# Building a Three-Helix Binder Against a Pentapeptide Repeat Protein: A Worked Example

The target in this example was a pentapeptide repeat-containing protein from the cyanobacterium Planktothrix, possibly a single domain of it. Proteins of this family are built from short repeats that wind into a regular, four-sided coil.

Target sequence: MDAQELLERYAKGERDFEGVELCGVDLQNADLTGINLQEADLTKANLKRVKLISANLSNACLDSANLTETNFSQATLTQADLQNSSLIGTNFEEADLTGADLSNVTYSNVKSTGANFSEANLSALNLGGQKFFDVNFQGTNFVNTNLQEADLSHLDLTGADFTFANLEFANLSYACLKNANLKLTNLKKAN

The binder was a minibinder of 82 residues, folded as three helices.

Starting design: QFVVTEQSVDHVIALSIIQANKANPDFEPQEELKYIEENVDEVIAAYAKRYGASPADAQELKDRAMDRIRTGVAEEEAAQNQ

Folding the sequences together gives this model.
């Protein structure tokens, strides 16, 4: 399916595009609010500035996609593959990313307030200085992730894996670290 | 064309540690290092195949990742002996 066919059907009121093949599609600037793209193949898609508010992208493949300024607020991205994508100015506010794979992404200026990253893979990222508010990080994988100077205060980090992570100068005040893996973690001067 | 970067080295480190943690999340650091040393060639081979790394780049990835991991384990062991 190409961009023109998708946009025409969406404009006619269709919302169910489960399992659709959209590899490499250019949908930039489109409004796809509320679309069902569950299990869709969006590998290498250009989704720059696309509105995917309240969309269902569970189990979708977004590997190597351009997600610059993409609006996923309130979207469902459970178990989605976001590997190698660009997350620059991307909005995940109140999104559900449970079990999503965000390894090897470019992560800059991402909005995540109220997002659910439980059991998501955020390993090997640079999250230095990031401030997180009302984010669920239960069981989140932060293996070898730079969290230097990050604000993780008041968060539930139960079961999170910080093996080999850098938390130097991080704020962990009032965070719950029950069952967290802190093996080889740099906690120098963390709160 | 694949090029070795700090991010690709960090990614290989994370993949090796994740594999070790799945095998035994309770490994002591020296045990984890030993597991990683025994399995890193498989990690590197899969990584090189997926991202198109040359044999020379694959070797550089391995050397840099293992140096970082060995250093981290050595630093933790030194802190425990104080």
């Amino acid at each position: 399916m190409d961009a023109q066919e998708l946009l025409e059907r969406y404009a006619k009121g269709e919302r169910d595009f489960e399992g659709v093949e959209l590899c490499g599609v250019d949908l930039q600037n489109a409004d796809l609010t509320g679309i069902n793209l569950q299990e869709a193949d969006l590998t290498k898609a250009n989704l720059k500035r696309v509105k995917l508010i309240s969309a269902n992208l569970s189990n979708a493949c977004l590997d190597s996609a351009n997600l610059t300024e993409t609006n996923f607020s309130q979207a469902t991205l459970t178990q989605a593959d976001l590997q190698n994508s660009s997350l620059i100015g991307t909005n995940f506010e109140e999104a559900d990313l449970t079990g999503a794979d965000l390894s090897n992404v470019t992560y800059s200026n991402v909005k995540s307030t109220g997002a659910n990253f439980s059991e998501a893979n955020l390993s090997a990222l640079n999250l230095g200085g990031q401030k997180f508010f009302d984010v669920n990080f239960q069981g989140t994988n932060f293996v070898n992730t730079n969290l230097q100077e990050a604000d993780l205060s008041h968060l539930d980090l139960t079961g999170a894996d910080f093996t080999f992570a850098n938390l130097e100068f991080a704020n962990l005040s009032y965070a719950c670290l029950k069952n967290a893996n802190l093996k080889l973690t740099n906690l120098k001067k963390a709160n | 064309q694949f090029v070795v970067t700090e991010q690709s080295v960090d990614h290989v480190i994370a993949l090796s540690i994740i594999q070790a943690n799945k095998a035994n999340p309770d490994f002591e650091p020296q045990e984890e290092l030993k597991y990683i040393e025994e399995n890193v060639d498989e990690v590197i081979a899969a990584y090189a195949k997926r991202y198109g790394a040359s044999p020379a780049d694959a070797q550089e990835l391995k050397d840099r990742a293992m140096d970082r991991i060995r250093t981290g384990v050595a630093e933790e062991e030194a802190a425990q002996n104080q």

The modelled site lay entirely in loops of the target, and all three binder helices reached it. Helix 1 supplied most of the contacts. Its greasy residues I13, I17 and I18 lay against the target's N141, V143, N144, T163 and F164, while its polar residues Q7 and N21 hydrogen-bonded to the target, Q7 to N104 and N21 to D161, T163 and K183. In the loop after helix 1, the backbone of P25 and of F27 hydrogen-bonded to the target's K183. Helix 2 placed E32 in a salt bridge with K183, R50 in another with the target's D63, and Y51 in a hydrogen bond to N84. Helix 3 met the target's L184 through V73 and E76.

Everything said here about structure and binding was computed, and nothing was measured. Each round tried one or two mutations on the best design so far, called the baseline, and a variant became the new baseline only if its computed binding was better. Before reading past the mutation in each round, it is worth guessing what followed.

Round 1. The mutation was R50Q, on helix 2 of the binder. Computed binding went down by a large margin, and the baseline was unchanged. In the baseline, R50 formed a salt bridge with the target's D63 and a hydrogen bond to Q83. With glutamine there, the model did not settle on a reliable placement, so the new contacts cannot be read. A likely reason is charge: glutamine is polar but neutral, and so cannot pair with the negative D63 as arginine did.

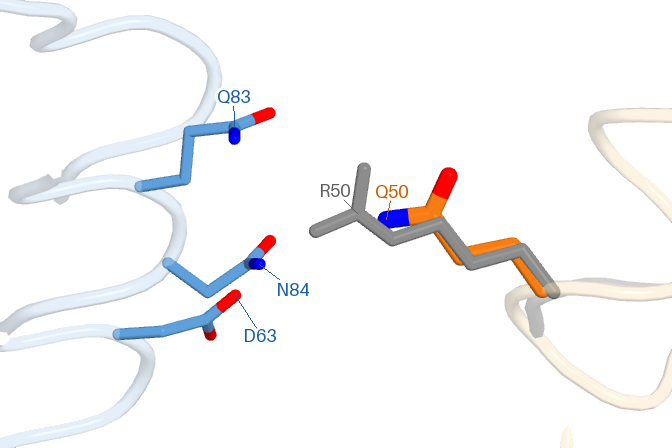
The R50Q mutation laid onto the earlier design's pose, with the old side chain in gray, the new one in orange and the target's D63, Q83 and N84 in blue. In every panel, a dashed line is a polar contact in that particular model; the text goes by what most predictions agree on, which may be fewer bonds.

Round 2. Two mutations on helix 1 were made together, S16L and N21E. The modelled interface improved greatly, and this double mutant became the new baseline. S16 had no steady contact with the target, and neither did L16. N21 had hydrogen-bonded to the target's D161, T163 and K183; E21 kept only the bond to T163 and brought a negative charge close to the negative D161. Nearby, P29 came to rest against K183, while the backbone bond from P25 to K183 was lost. These contacts do not explain so large a gain, since two like charges side by side would normally count against a design. Nor can the gain be assigned to either mutation, because they were not tested apart.

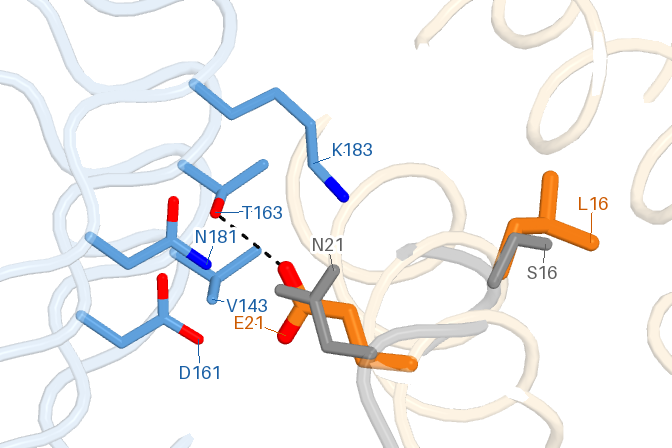
The S16L and N21E mutations, with the target's V143, D161, T163, N181 and K183.

Round 3. R68Q changed a residue on helix 3. Computed binding fell steeply, and the baseline stayed as it was. R68 had only light contact with the target's N144 and F164, and the glutamine variant gave no dependable placement to compare with it. The mutation removed a positive charge, but such slight contacts do not account for so large a loss.

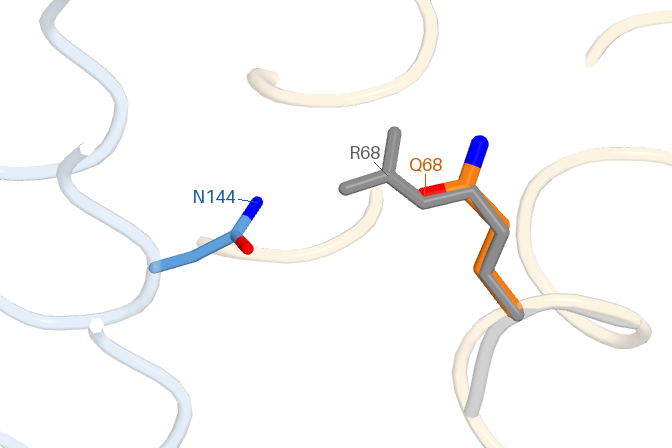
The R68Q mutation laid onto the earlier design's pose, with the target's N144.

Round 4. Q7H on helix 1 was paired with E32Y on helix 2. The modelled interface deteriorated, plainly though not drastically, and the pair was dropped. Q7 had hydrogen-bonded to the target's N104 and to the backbone of V105, whereas H7 held no steady contact. E32 had formed a salt bridge with K183, and Y32 instead lay against that lysine. P29 also lost its contact with K183, and V73 its contact with L184. The loss of polar and charged partners probably contributed, but the pairing hides how much each mutation cost.

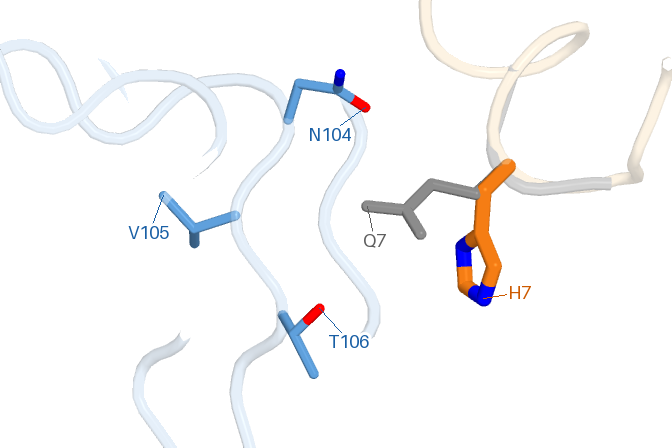
The Q7H mutation, with the target's N104, V105 and T106.

Round 5. A79E was made near the end of helix 3. Computed binding dropped by a wide margin, so the baseline was retained. A79 had no steady contact with the target, and the glutamate variant did not yield a trustworthy placement. The interface therefore offers no explanation. The result is a reminder that a position away from the target can still matter to a prediction.

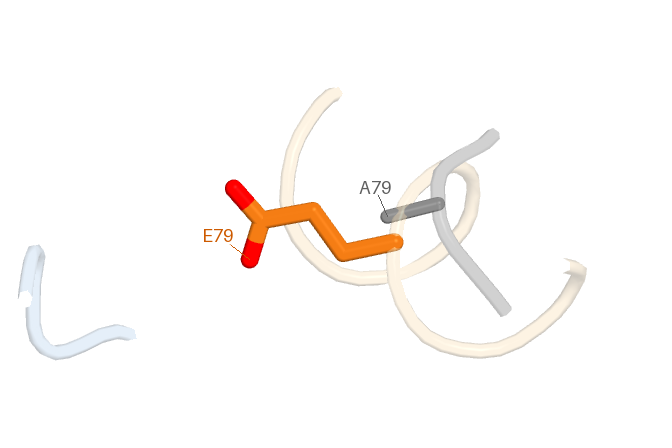
The A79E mutation laid onto the earlier design's pose, where no target residue is close enough to be drawn.

Round 6. I69L, also on helix 3, exchanged one greasy side chain for another of the same size. Even so, the modelled interface deteriorated severely, and the mutation was not kept. I69 had only grazed the target's F164, and no reliable pose was found for L69. The two side chains differ in shape but hardly in chemistry, and the contacts do not show why the penalty was so large.

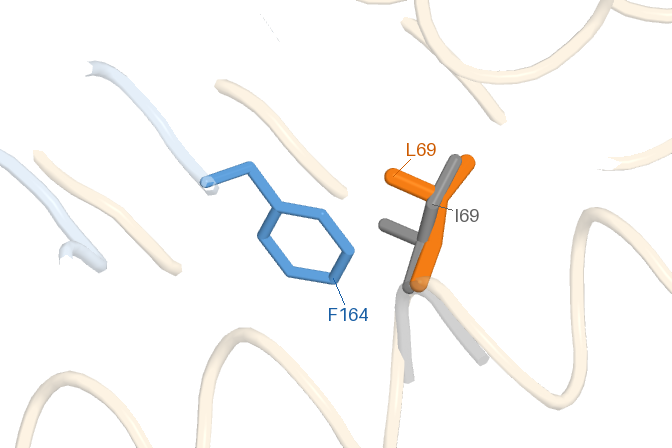
The I69L mutation laid onto the earlier design's pose, with the target's F164.

Round 7. E76K reversed the charge of a helix 3 residue. Computed binding went down sharply, leaving the baseline in place. The side chain of E76 had hydrogen-bonded to the backbone of the target's L184 and also lain against that leucine. The lysine variant had no dependable placement. One plausible reason is repulsion, because L184 sits next to K183 in the target's chain and a second positive charge would be unwelcome there.

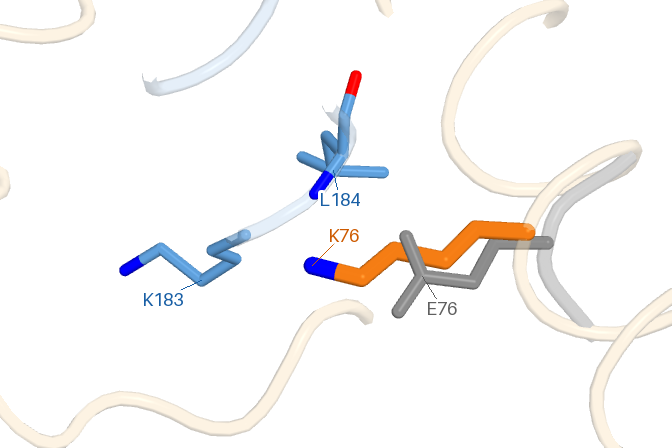
The E76K mutation laid onto the earlier design's pose, with the target's K183 and L184.

Round 8. V73R put a long, charged side chain on helix 3 in place of a small, greasy one. The modelled interface worsened by a large margin, and V73 was restored. V73 had rested against the target's L184, a contact between two greasy side chains. The arginine variant could not be placed with confidence. Its charge was probably a poor match for the leucine.

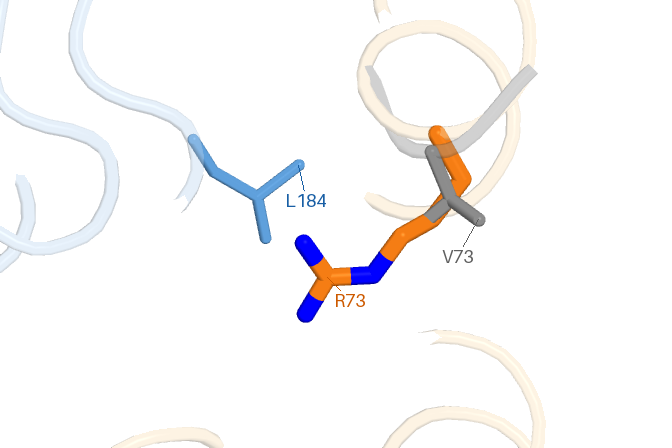
The V73R mutation laid onto the earlier design's pose, with the target's L184.

Round 9. E76W returned to position 76, this time with a large aromatic residue. Computed binding went up, and the variant was carried forward as the new baseline. E76 had both hydrogen-bonded to the backbone of the target's L184 and lain against its side chain. W76 gave up the hydrogen bond but kept the contact with the leucine. The broad, greasy face of tryptophan probably suited L184 well enough to outweigh the lost bond, and it added no positive charge beside K183.

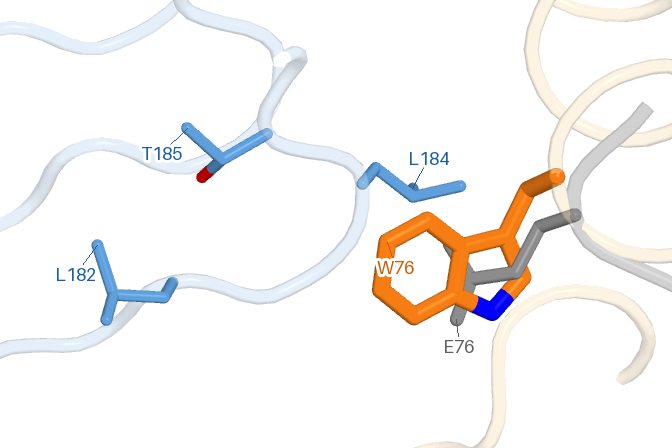
The E76W mutation, with the target's L182, L184 and T185.

Round 10. A14Y on helix 1 was combined with G72E on helix 3. Computed binding collapsed, and neither mutation was kept. A14 had lightly touched the target's S123, A124, V143 and N144, and G72 had lightly touched F164 and L184. The double mutant had no trustworthy pose. Both positions held very small residues close to the target, so added bulk is a reasonable suspect, though the pair does not show which change did the harm.

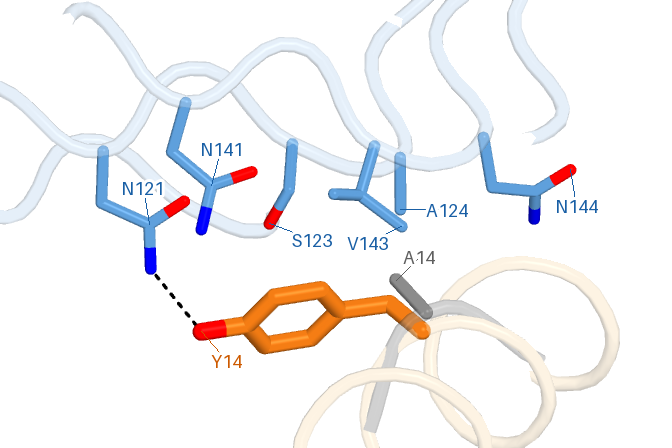
The A14Y mutation, with the target's N121, S123, A124, N141, V143 and N144.

Round 11. E32M on helix 2 replaced a charged side chain with a flexible, greasy one. The modelled interface improved, and M32 joined the baseline. E32 had held a salt bridge with the target's K183, while M32 made only slight contact with L184. On paper that is a poorer set of contacts, so they do not explain the gain. They do suggest that this salt bridge was not essential to the prediction.

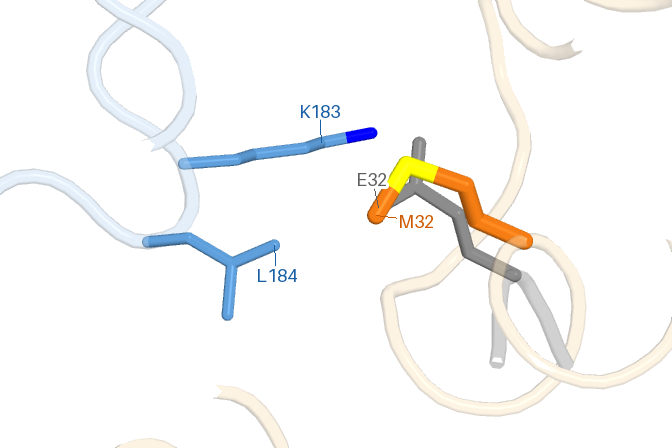
The E32M mutation, with the target's K183 and L184.

Round 12. Two helix 2 mutations, M32Y and Y51S, were tried together. Computed binding went down by a large margin, and the baseline held. Y32 lay against the target's K183, where M32 had only touched L184. Y51 had hydrogen-bonded to N84 and rested against it, but S51 had no steady contact. Serine is too small to replace the ring of a tyrosine, which probably accounts for part of the loss, although the change at position 32 came with it.

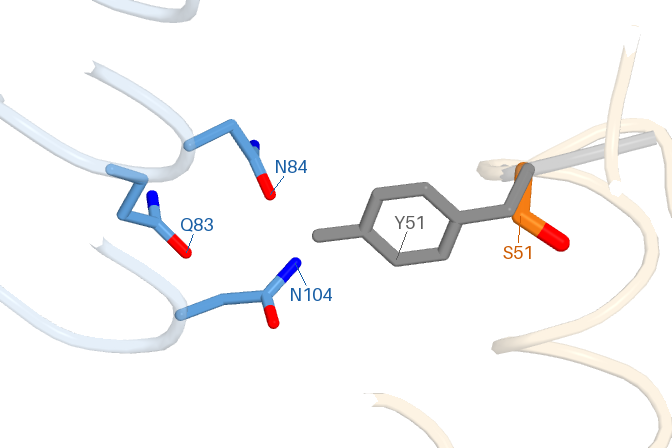
The Y51S mutation, with the target's Q83, N84 and N104.

Round 13. A14V tested position 14 by itself, with a modest increase in size. The modelled interface deteriorated badly, and A14 was kept. V14 actually made fuller contact than alanine, resting against the target's S123, A124 and V143, and D10 gained a hydrogen bond to N144. In exchange, I18 lost its contact with V143, and Y51 no longer lay against N84. The likeliest reading is that the extra bulk was bought at the expense of neighboring contacts.

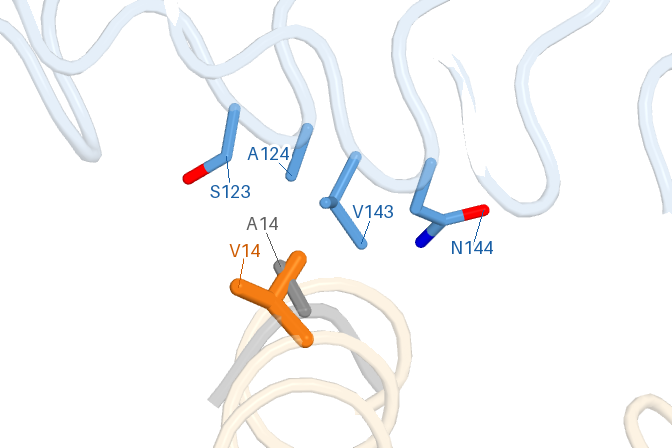
The A14V mutation, with the target's S123, A124, V143 and N144.

Round 14. H11Y on helix 1 was joined with Y51N on helix 2. Computed binding again fell far below the baseline, which did not change. H11 had rested against the target's N104; Y11 did the same while also reaching S103 and hydrogen-bonding to Q83. N51, by contrast, lost everything Y51 had made with N84. Asparagine is polar but has no aromatic ring, so the loss at position 51 may have outweighed the gains at position 11. The two were not separated.

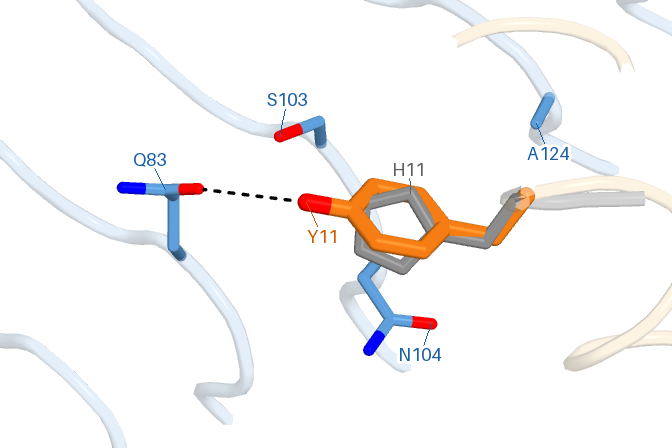
The H11Y mutation, with the target's Q83, S103, N104 and A124.

Round 15. Q30K and R50K, both on helix 2, were made together. Computed binding stayed about level, and with no gain the baseline was left alone. Position 30 had no steady contact with the target before or after. R50 had formed a salt bridge with D63, while K50 only lightly touched D63, Q83 and N84. Lysine keeps the positive charge that arginine brought, which may be why the prediction held up.

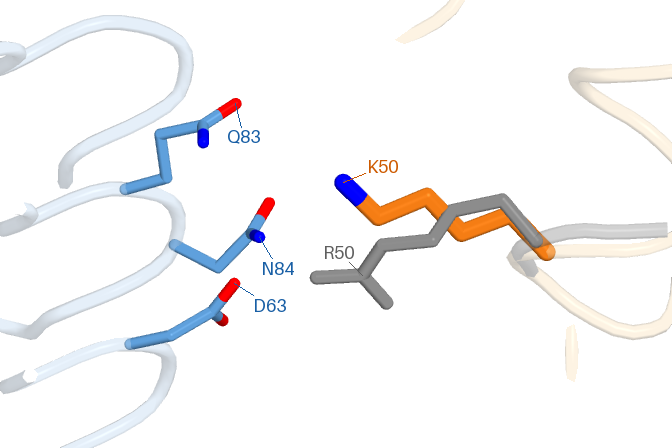
The R50K mutation, with the target's D63, Q83 and N84.

The best design overall was therefore the baseline set in round 11. It carries S16L, N21E, E32M and E76W, and its computed binding is far better than that of the starting design.

Final design: QFVVTEQSVDHVIALLIIQAEKANPDFEPQEMLKYIEENVDEVIAAYAKRYGASPADAQELKDRAMDRIRTGVAEWEAAQNQ

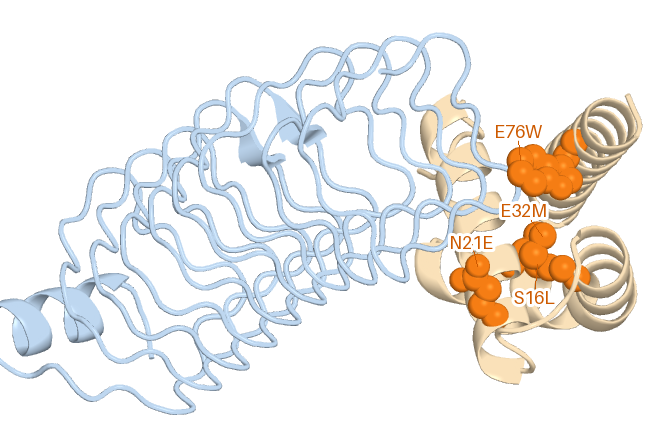
The whole final complex, with the target in pale blue, the binder in pale orange and the side chains that differ from the start as orange spheres.

What does this target want from a binder? The predictions favor a positive charge at position 50, facing the target's D63. Neutral glutamine was heavily penalized there, whereas lysine, tested alongside Q30K, roughly held level. Around the target's L184, they favor greasy side chains: valine at 73 and, best of those tried, tryptophan at 76. Arginine at 73 and lysine at 76 both fared very badly.

Position 14 should stay small. Valine alone was costly there, and tyrosine fared no better in a pair with G72E. Position 51 appears to need its tyrosine against N84, since serine and asparagine both came with large losses, though each had a companion mutation. Glutamine at position 7, which bonds to N104 and the backbone of V105, also looks worth keeping, with the same reservation.

At position 32, methionine was preferred to glutamate despite the lost salt bridge, while tyrosine appeared only in pairs that did worse. L16 and E21 are worth keeping together, but which of them helps remains open. I13, I17 and I18 form the greasy center of helix 1 against V143, T163 and F164; they were never mutated, so their importance is inferred from contacts alone. Finally, R68, I69 and A79 on helix 3 are best left alone: changing any of them was predicted to be very costly, for reasons the contacts do not reveal.